The target was a metallopeptidase family protein from Microbacteriaceae.

Target sequence: MNTRRDLFEATVRASADYLVDLWPHELASLTIDVLPMPDQPEQVEGVARWRVVPSRMRVVLFRIPIERMSRLHRDDDWHRRLMVESCVFRAVGELIGKDPWELAPDRFRHG

Starting nanobody, numbered sequentially along its chain: QVQLQESGGGLVQAGGSLRLSCAASGNPAFFNRMGWYRQAPGKEREFVAAISRGGSAYYADSVKGRFTISRDNAKNTVYLQMNSLKPEDTAVYYCASAVGLYWGQGTQVTVSS

A model of the two together, with the target as the first chain:
């Protein structure tokens, strides 16, 4: 098994569990798929980090683009986890029409 | 690593009942929220029911009042009691953990009219 891939999936699971606990009715049917890269290339700048399918309550995360972004900040497990969590929060927020600070106020507000 | 194994599917007449089981093994951090989804031929997978570790249950509108999800945390097993079955319930039923990061192989449920 790939240890880096396992850590990525564990972070996705933990981030999703956090959100589902806050919004259990809105996210009851949420599914998150993890793929290495987008399966259909687009003629646009940059590579997508996620895609949402609101009609199915589905998020697709693209692991390699997300991991590239975390490398640009810091190359340690703490910063990798924070970047993955941020992508999960933003993707789920896009899915249900909430800004990240509405979705996860404890992560983005001072109490 | 997580493994999910469904069982209990079969052929049943309309109005009948079936009880599905999903045995989970591996890292227990991935067994917080567990769920059932189903997929009929030619259709996209759809949500059926979910249950939290604490036992709070959530259902699709199409199955409310007929299906009951439950869990036994000591056995890491999730159940779906399906009553008053209809032909439109015919599908492969999948158990899922960790918001669909892990799926079972599925169990066929066929409801004859």
């Amino acid at each position: 098994m790939n240890t880096r891939r396992d850590l990525f999936e564990a972070t996705v699971r933990a981030s999703a569990d956090y959100l589902v606990d806050l919004w259990p009715h809105e996210l009851a049917s949420l599914t998150i798929d993890v793929l290495p890269m987008p399966d259909q290339p687009e003629q646009v700048e940059g590579v997508a980090r996620w895609r949402v399918v609101p009609s199915r309550m589905r998020v697709v995360l693209f692991r390699i683009p997300i991991e590239r972004m975390s490398r640009l900040h810091r190359d340690d497990d703490w910063h990798r986890r924070l970047m993955v969590e941020s992508c999960v929060f933003r993707a789920v927020g896009e899915l249900i029409g909430k800004d990240p600070w509405e979705l996860a106020p404890d992560r983005f507000r001072h109490g | 690593q997580v493994q999910l194994q469904e069982s209990g599917g079969g052929l049943v007449q309309a109005g009948g009942s079936l009880r599905l089981s999903c045995a989970a093994s591996g890292n227990p951090a991935f067994f917080n929220r567990m769920g059932w989804y189903r997929q009929a031929p030619g259709k996209e997978r759809e949500f059926v029911a979910a249950i939290s570790r604490g036992g709070s249950a959530y259902y699709a509108d199409s199955v409310k009042g007929r299906f009951t999800i439950s869990r036994d945390n000591a056995k890491n097993t999730v159940y779906l009691q399906m009553n008053s079955l209809k032909p439109e319930d015919t599908a492969v039923y999948y158990c899922a953990s960790a918001v669909g990061l892990y799926w079972g192989q599925g169990t066929q449920v066929t409801v004859s009219s």

All structures and binding effects described here came from computation, not from experiment.

## Mutant 1: position 58

The first substitution was tyrosine 58 to histidine, in the binder's CDR2, where the tyrosine lay against the target's Pro24, His25 and Ala28. It was predicted to be severely damaging. No reliable binding mode emerged, suggesting that the starting design depended on the larger ring covering this target loop. The start remained the running best.

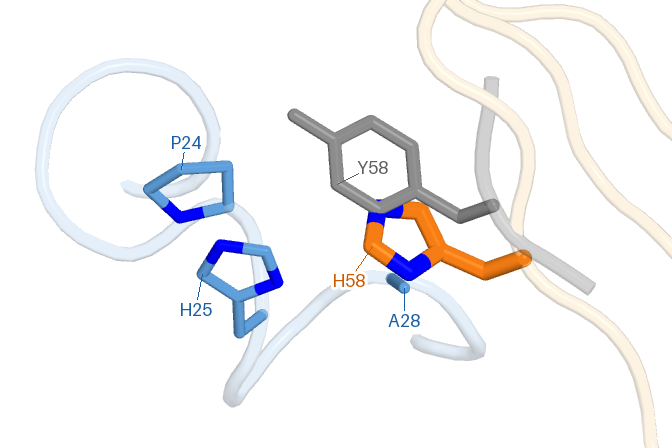
Tyrosine 58 to histidine, with the old side chain gray, the new one orange, and target Pro24, His25 and Ala28 blue. Throughout, dashed lines are the polar contacts of just the one model drawn; the discussion ignores those that don't recur across predictions.

## Mutant 2: positions 28, 30 and 99

This mutant combined proline 28 to lysine and phenylalanine 30 to serine in CDR1 with valine 99 to tyrosine in CDR3. Pro28 had no stable contact, Phe30 touched target Ala10 and Arg13, and Val99 touched target Ala16 and Ile32, pairing backbones with the latter.

The combination was predicted to be advantageous and became the running best. Lys28 stayed free, and Ser30 hydrogen-bonded to target Arg13. Tyr99 kept valine's contacts, reached target Asp17 and Val20, and hydrogen-bonded to Asp17. A long ring with a polar tip plausibly suited this partly greasy, partly charged helix, though no substitution was isolated.

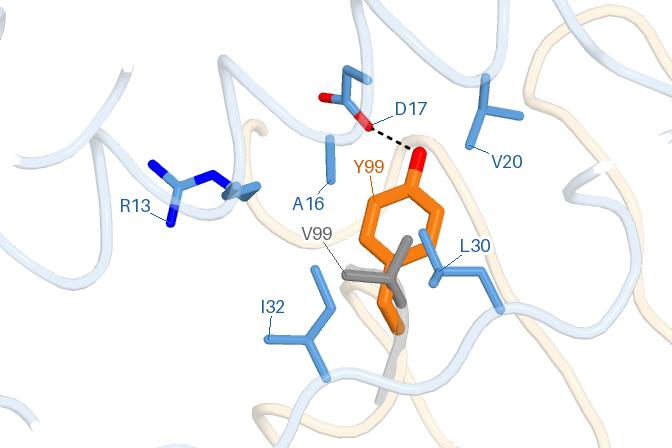
Valine 99 to tyrosine, among target Ala16, Asp17, Val20 and Ile32.

## Mutant 3: positions 27, 58 and 99

Next came asparagine 27 to aspartate, tyrosine 58 to phenylalanine and tyrosine 99 to leucine. Asn27 had grazed target Arg13, Tyr58 touched target Pro24 and Ala28, and Tyr99 bridged the target's helix and strand. The set was predicted to be very damaging. Asp27 made no lasting contact and Phe58 still covered the loop, but Leu99 lost target Asp17 and Val20, one possible cause.

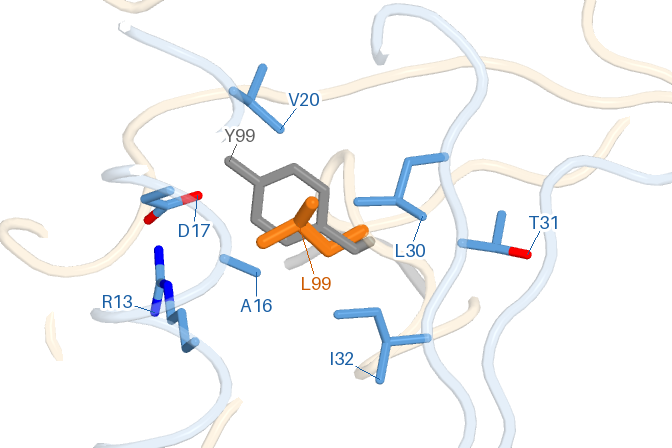
Tyrosine 99 to leucine, near target Ala16, Asp17, Val20 and Ile32.

## Mutant 4: position 58

Tyrosine 58 to threonine replaced the ring resting on target Pro24 and Ala28. This was predicted to be damaging. Thr58 retained only Ala28, probably being too short to reach the proline, and binder Arg45 lost a salt bridge to target Asp33.

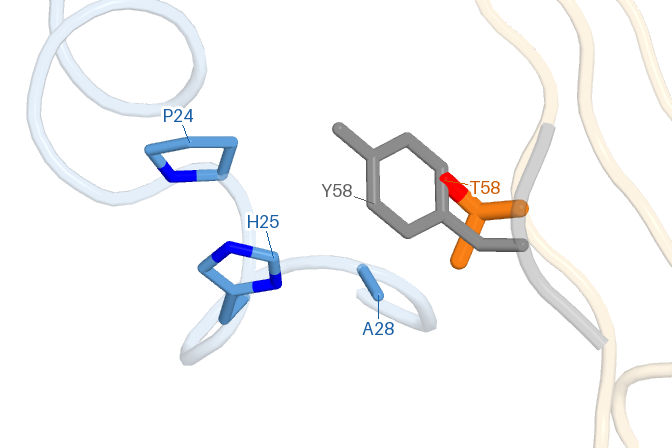
Tyrosine 58 to threonine, beside target Pro24, His25 and Ala28.

## Mutant 5: positions 33, 101 and 102

The substitutions were arginine 33 to tyrosine, leucine 101 to isoleucine and tyrosine 102 to asparagine. In CDR1, Arg33 had hydrogen-bonded to the backbone of target Ala28. In CDR3, Leu101 touched target Val12 and Arg13, and Tyr102 hydrogen-bonded to target Glu9.

Together they were predicted to be severely damaging. Tyr33 found target Val20 and Asp21, Ile101 traded target Arg13 for Glu9, and Asn102 only brushed Arg13. Binder Ala29 also lost its backbone hydrogen bond to Arg13, so the hold on the helix may have loosened.

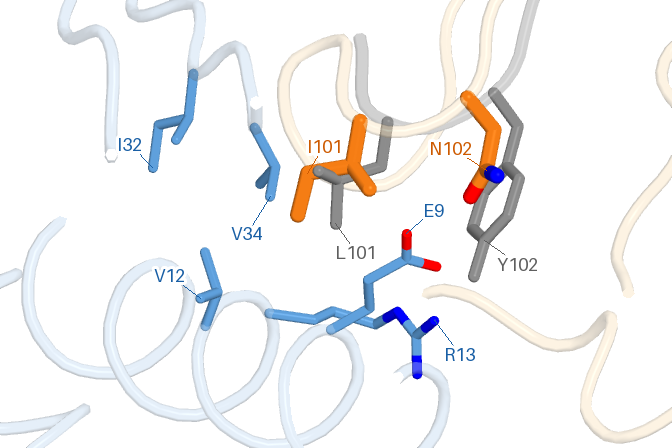
Leucine 101 to isoleucine and tyrosine 102 to asparagine, with target Glu9, Val12 and Arg13.

## Mutant 6: positions 29, 33 and 58

Alanine 29 to lysine, arginine 33 to isoleucine and tyrosine 58 to aspartate altered the partners of target Arg13, Ala28 and Pro24. The mutant was predicted to be highly damaging and could not be placed with confidence. A positive charge near Arg13 or a carboxylate against the nonpolar loop residues may have contributed.

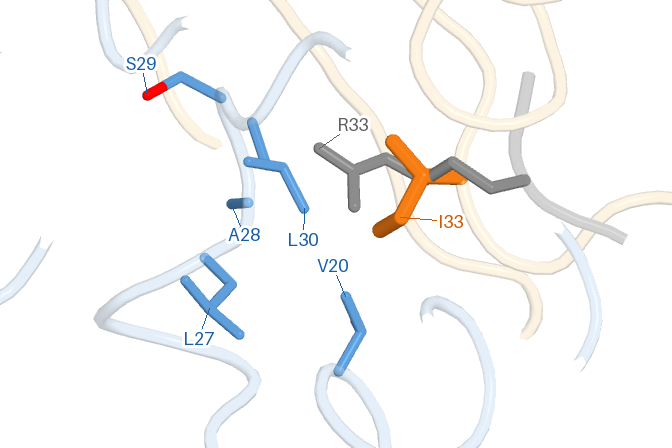
Arginine 33 to isoleucine, near target Val20, Ala28 and Leu30.

## Mutant 7: position 58

Tyrosine 58 to isoleucine put a branched hydrocarbon where the ring had met target Pro24 and Ala28. It was predicted to be damaging. Ile58 kept those contacts, so local packing did not explain the result, although binder Arg45 again lost its salt bridge.

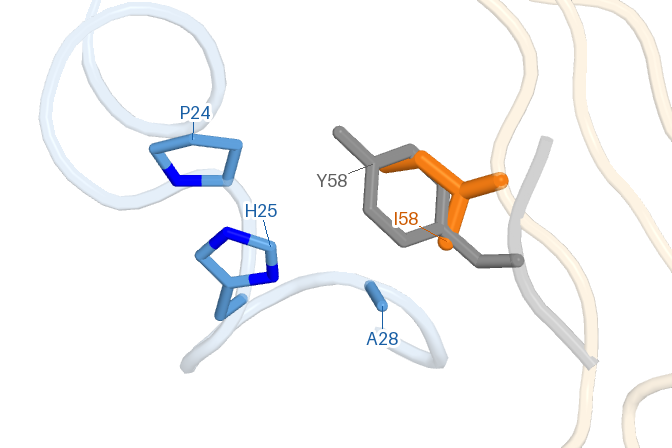
Tyrosine 58 to isoleucine, beside target Pro24, His25 and Ala28.

## Mutant 8: position 101

Leucine 101 to tyrosine enlarged the side chain lying on target Val12 and Arg13. The predicted effect was severely damaging. Tyr101 left those residues and hydrogen-bonded to target Glu9, while binder Tyr102 lost its own bond there. The site apparently suited leucine's shape better than a long ring.

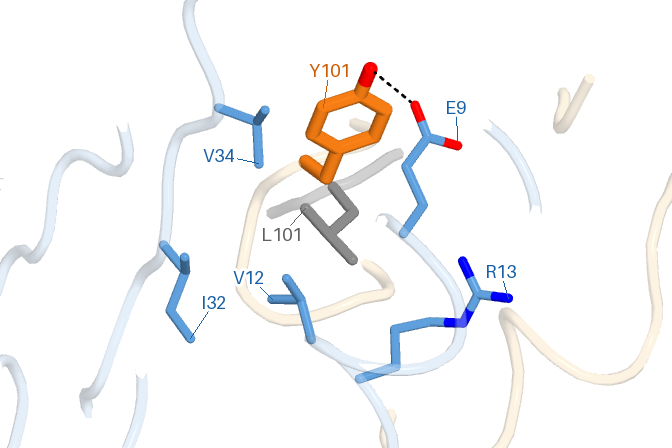
Leucine 101 to tyrosine, with target Glu9, Val12 and Arg13.

## Mutant 9: positions 100, 101 and 102

CDR3 received glycine 100 to leucine, leucine 101 to alanine and tyrosine 102 to isoleucine. Gly100 had skimmed target Ile32 and Asp33, while the other two held target Glu9, Val12 and Arg13. This was predicted to be very damaging. No convincing complex formed, perhaps because bulk was added beside the strand while helix contacts were stripped away.

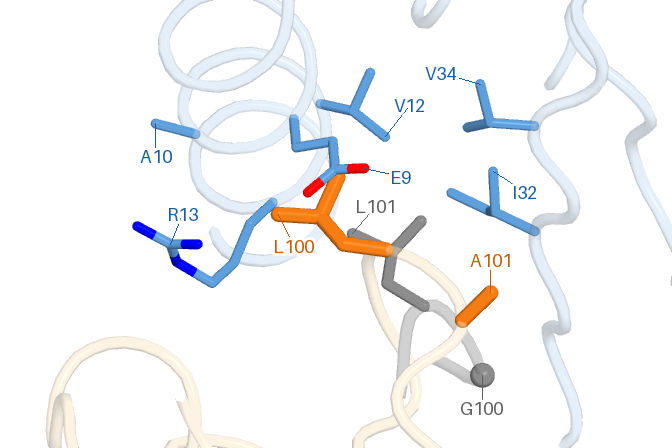
Glycine 100 to leucine and leucine 101 to alanine, overlaid on the earlier pose near target Val12, Arg13 and Ile32.

## Mutant 10: positions 32, 99 and 100

Asparagine 32 to lysine accompanied tyrosine 99 to arginine and glycine 100 to leucine. Asn32 and Tyr99 had hydrogen-bonded to target Asp17, and Gly100 lay beside the target strand. Predicted to be severely damaging, the set left no dependable binding mode. Any attraction between the new positive charges and Asp17 seemingly failed to offset lost packing or crowding.

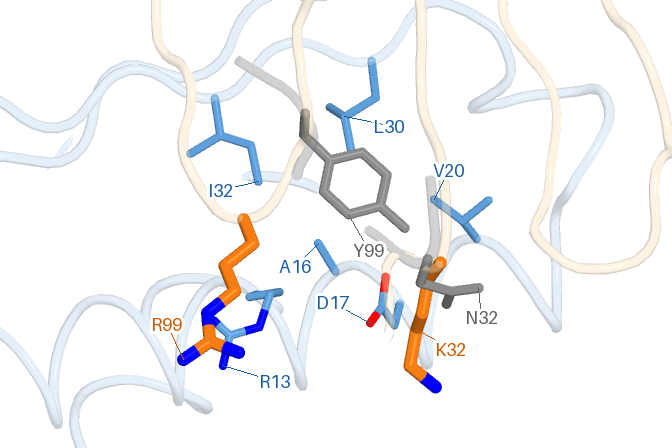
Tyrosine 99 to arginine and asparagine 32 to lysine, overlaid on the earlier pose near target Arg13, Asp17 and Val20.

## Mutant 11: position 30

Serine 30 to phenylalanine restored the original residue in place of one that hydrogen-bonded to target Arg13. The reversal was predicted to be advantageous and became the running best. Phe30 lay across target Glu9, Ala10 and Arg13, and binder Tyr99 additionally reached target Leu30. Covering the helix was probably worth more than serine's bond, implying that mutant 2 had improved despite Ser30.

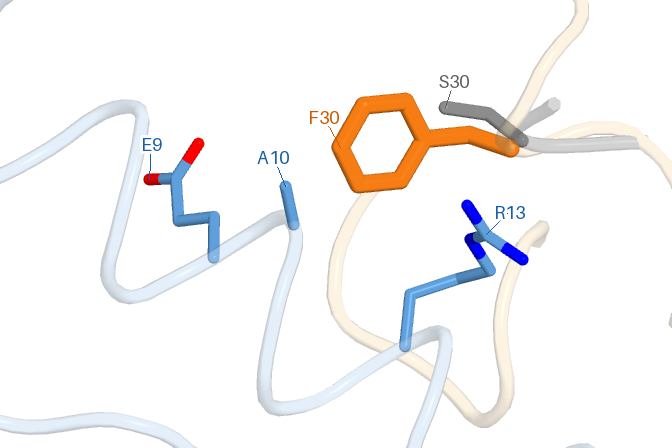
Serine 30 to phenylalanine, with target Glu9, Ala10 and Arg13.

## Mutant 12: position 99

Tyrosine 99 to leucine, now alone, replaced the ring touching target Ala16, Asp17, Val20, Leu30 and Ile32. It was predicted to be highly damaging. The binder's placement became uncertain, suggesting that hydrophobicity could not stand in for tyrosine's reach and hydroxyl.

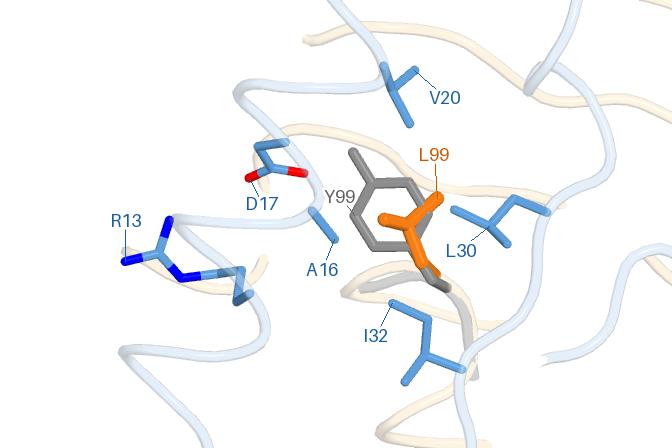
Tyrosine 99 to leucine, among target Ala16, Asp17, Val20, Leu30 and Ile32.

## Mutant 13: position 58

Tyrosine 58 to histidine was repeated on the running best, where tyrosine touched target Pro24 and Ala28. It was predicted to be tolerated, changing little, and was not carried forward. His58 touched only Ala28. The contrast with mutant 1 may reflect firmer anchoring elsewhere.

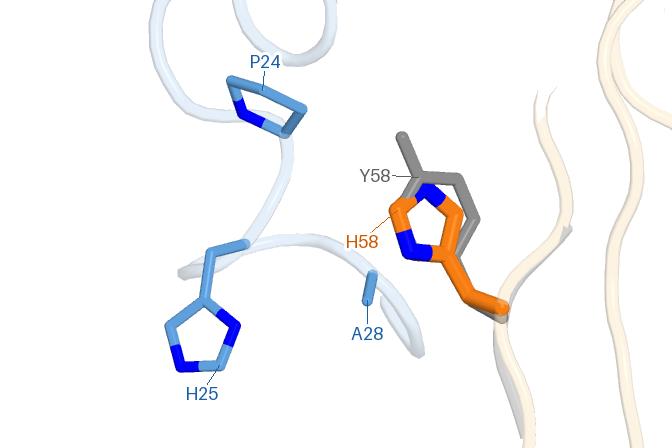
Tyrosine 58 to histidine, beside target Pro24, His25 and Ala28.

## Mutant 14: position 100

Glycine 100 to valine added a side chain where the binder had lightly touched target Ile32 and Asp33. This alone was predicted to be severely damaging, with no reliable complex. Valine may have crowded the strand or distorted the neighbouring backbone pairing.

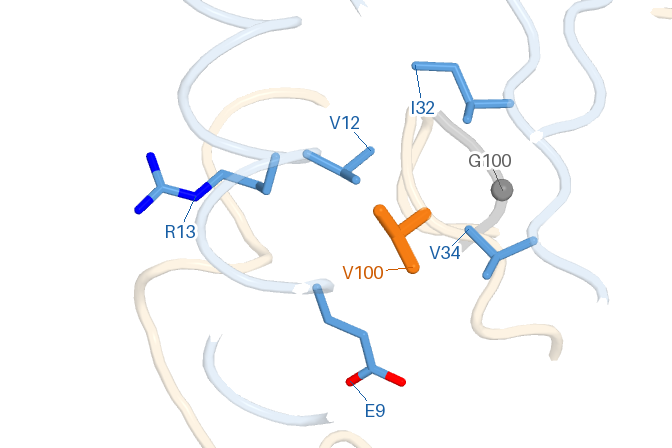
Glycine 100 to valine, overlaid on the earlier pose near target Val12, Ile32 and Val34.

## Mutant 15: positions 30, 50 and 100

This mutant carried phenylalanine 30 to isoleucine, alanine 50 to valine and glycine 100 to serine. Phe30 had covered target Glu9, Ala10 and Arg13, Ala50 in CDR2 grazed target Ala28, and Gly100 skimmed the strand. The combination was predicted to be very damaging. Ile30 kept only Arg13, Val50 gained nothing, and Ser100 met target Thr31. Binder Ala29, Asn32 and Leu101 also lost helix contacts, suggesting a shift that could not be assigned to one substitution.

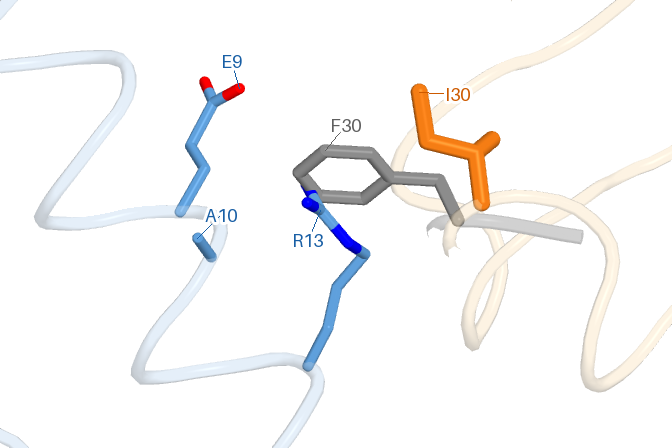
Phenylalanine 30 to isoleucine, with target Glu9, Ala10 and Arg13.

## Mutant 16: positions 30, 58 and 100

Phenylalanine 30 to tyrosine, tyrosine 58 to glycine and glycine 100 to threonine changed residues facing the target's helix, loop and strand, respectively. The result was predicted to be damaging. Tyr30 kept target Arg13 and hydrogen-bonded to the Ala10 backbone, while Thr100 hydrogen-bonded to target Asp33 and the Ile32 backbone. Gly58 scarcely reached the loop, and binder Leu101 lost target Val12. The new bonds apparently did not repay the lost packing.

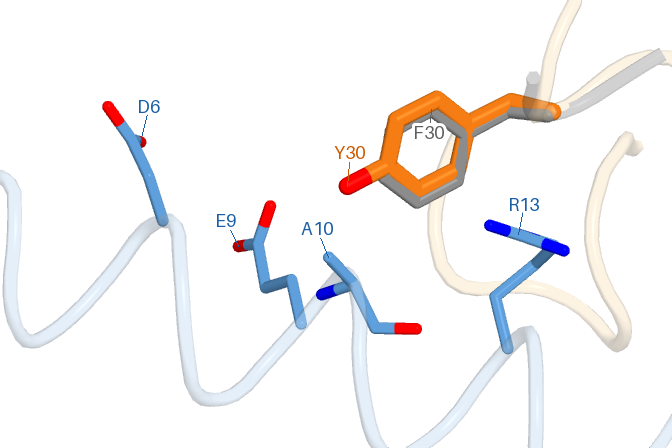
Phenylalanine 30 to tyrosine, with target Asp6, Glu9, Ala10 and Arg13.

## What the predictions favored

Mutant 11 was best overall and was predicted to be far better than the start. It differed only by proline 28 to lysine and valine 99 to tyrosine, and the former was never tested alone.

Final sequence: QVQLQESGGGLVQAGGSLRLSCAASGNKAFFNRMGWYRQAPGKEREFVAAISRGGSAYYADSVKGRFTISRDNAKNTVYLQMNSLKPEDTAVYYCASAYGLYWGQGTQVTVSS

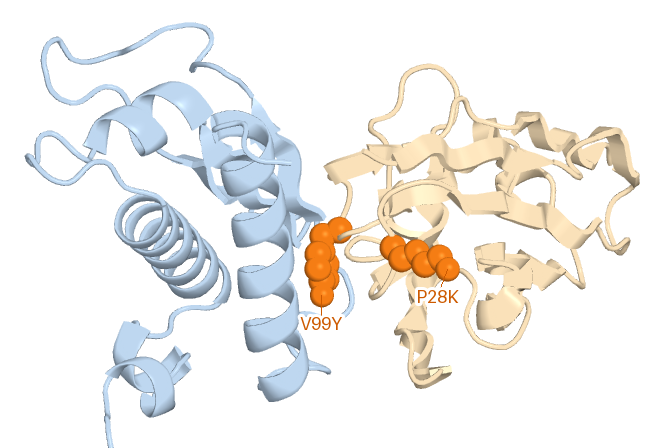
The final complex, with the target pale blue, the binder pale orange and side chains that differ from the start as orange spheres.

The predictions favored a binder that covered the target helix from Glu9 to Val20 while pairing backbones with target Ile32. The clearest preferences were tyrosine at binder position 99 to span helix and strand, phenylalanine at 30 and leucine at 101 to flank target Arg13, and glycine at 100. Position 58 favored a ring against the target loop, with tyrosine the safest and histidine tolerated only in the improved design.

Binder Ala29, Asn32, Arg33 and Tyr102 supplied hydrogen bonds but were never varied alone. The framework contacts also went untested: Tyr37 with target Thr31, Glu44 with target Arg56, and Phe47 with target Ala28 and Ser29.

The predictions argued against leucine at 99, valine at 100, tyrosine at 101, and threonine or isoleucine at 58. More broadly, they disfavored giving up packing on the helix in exchange for a new hydrogen bond.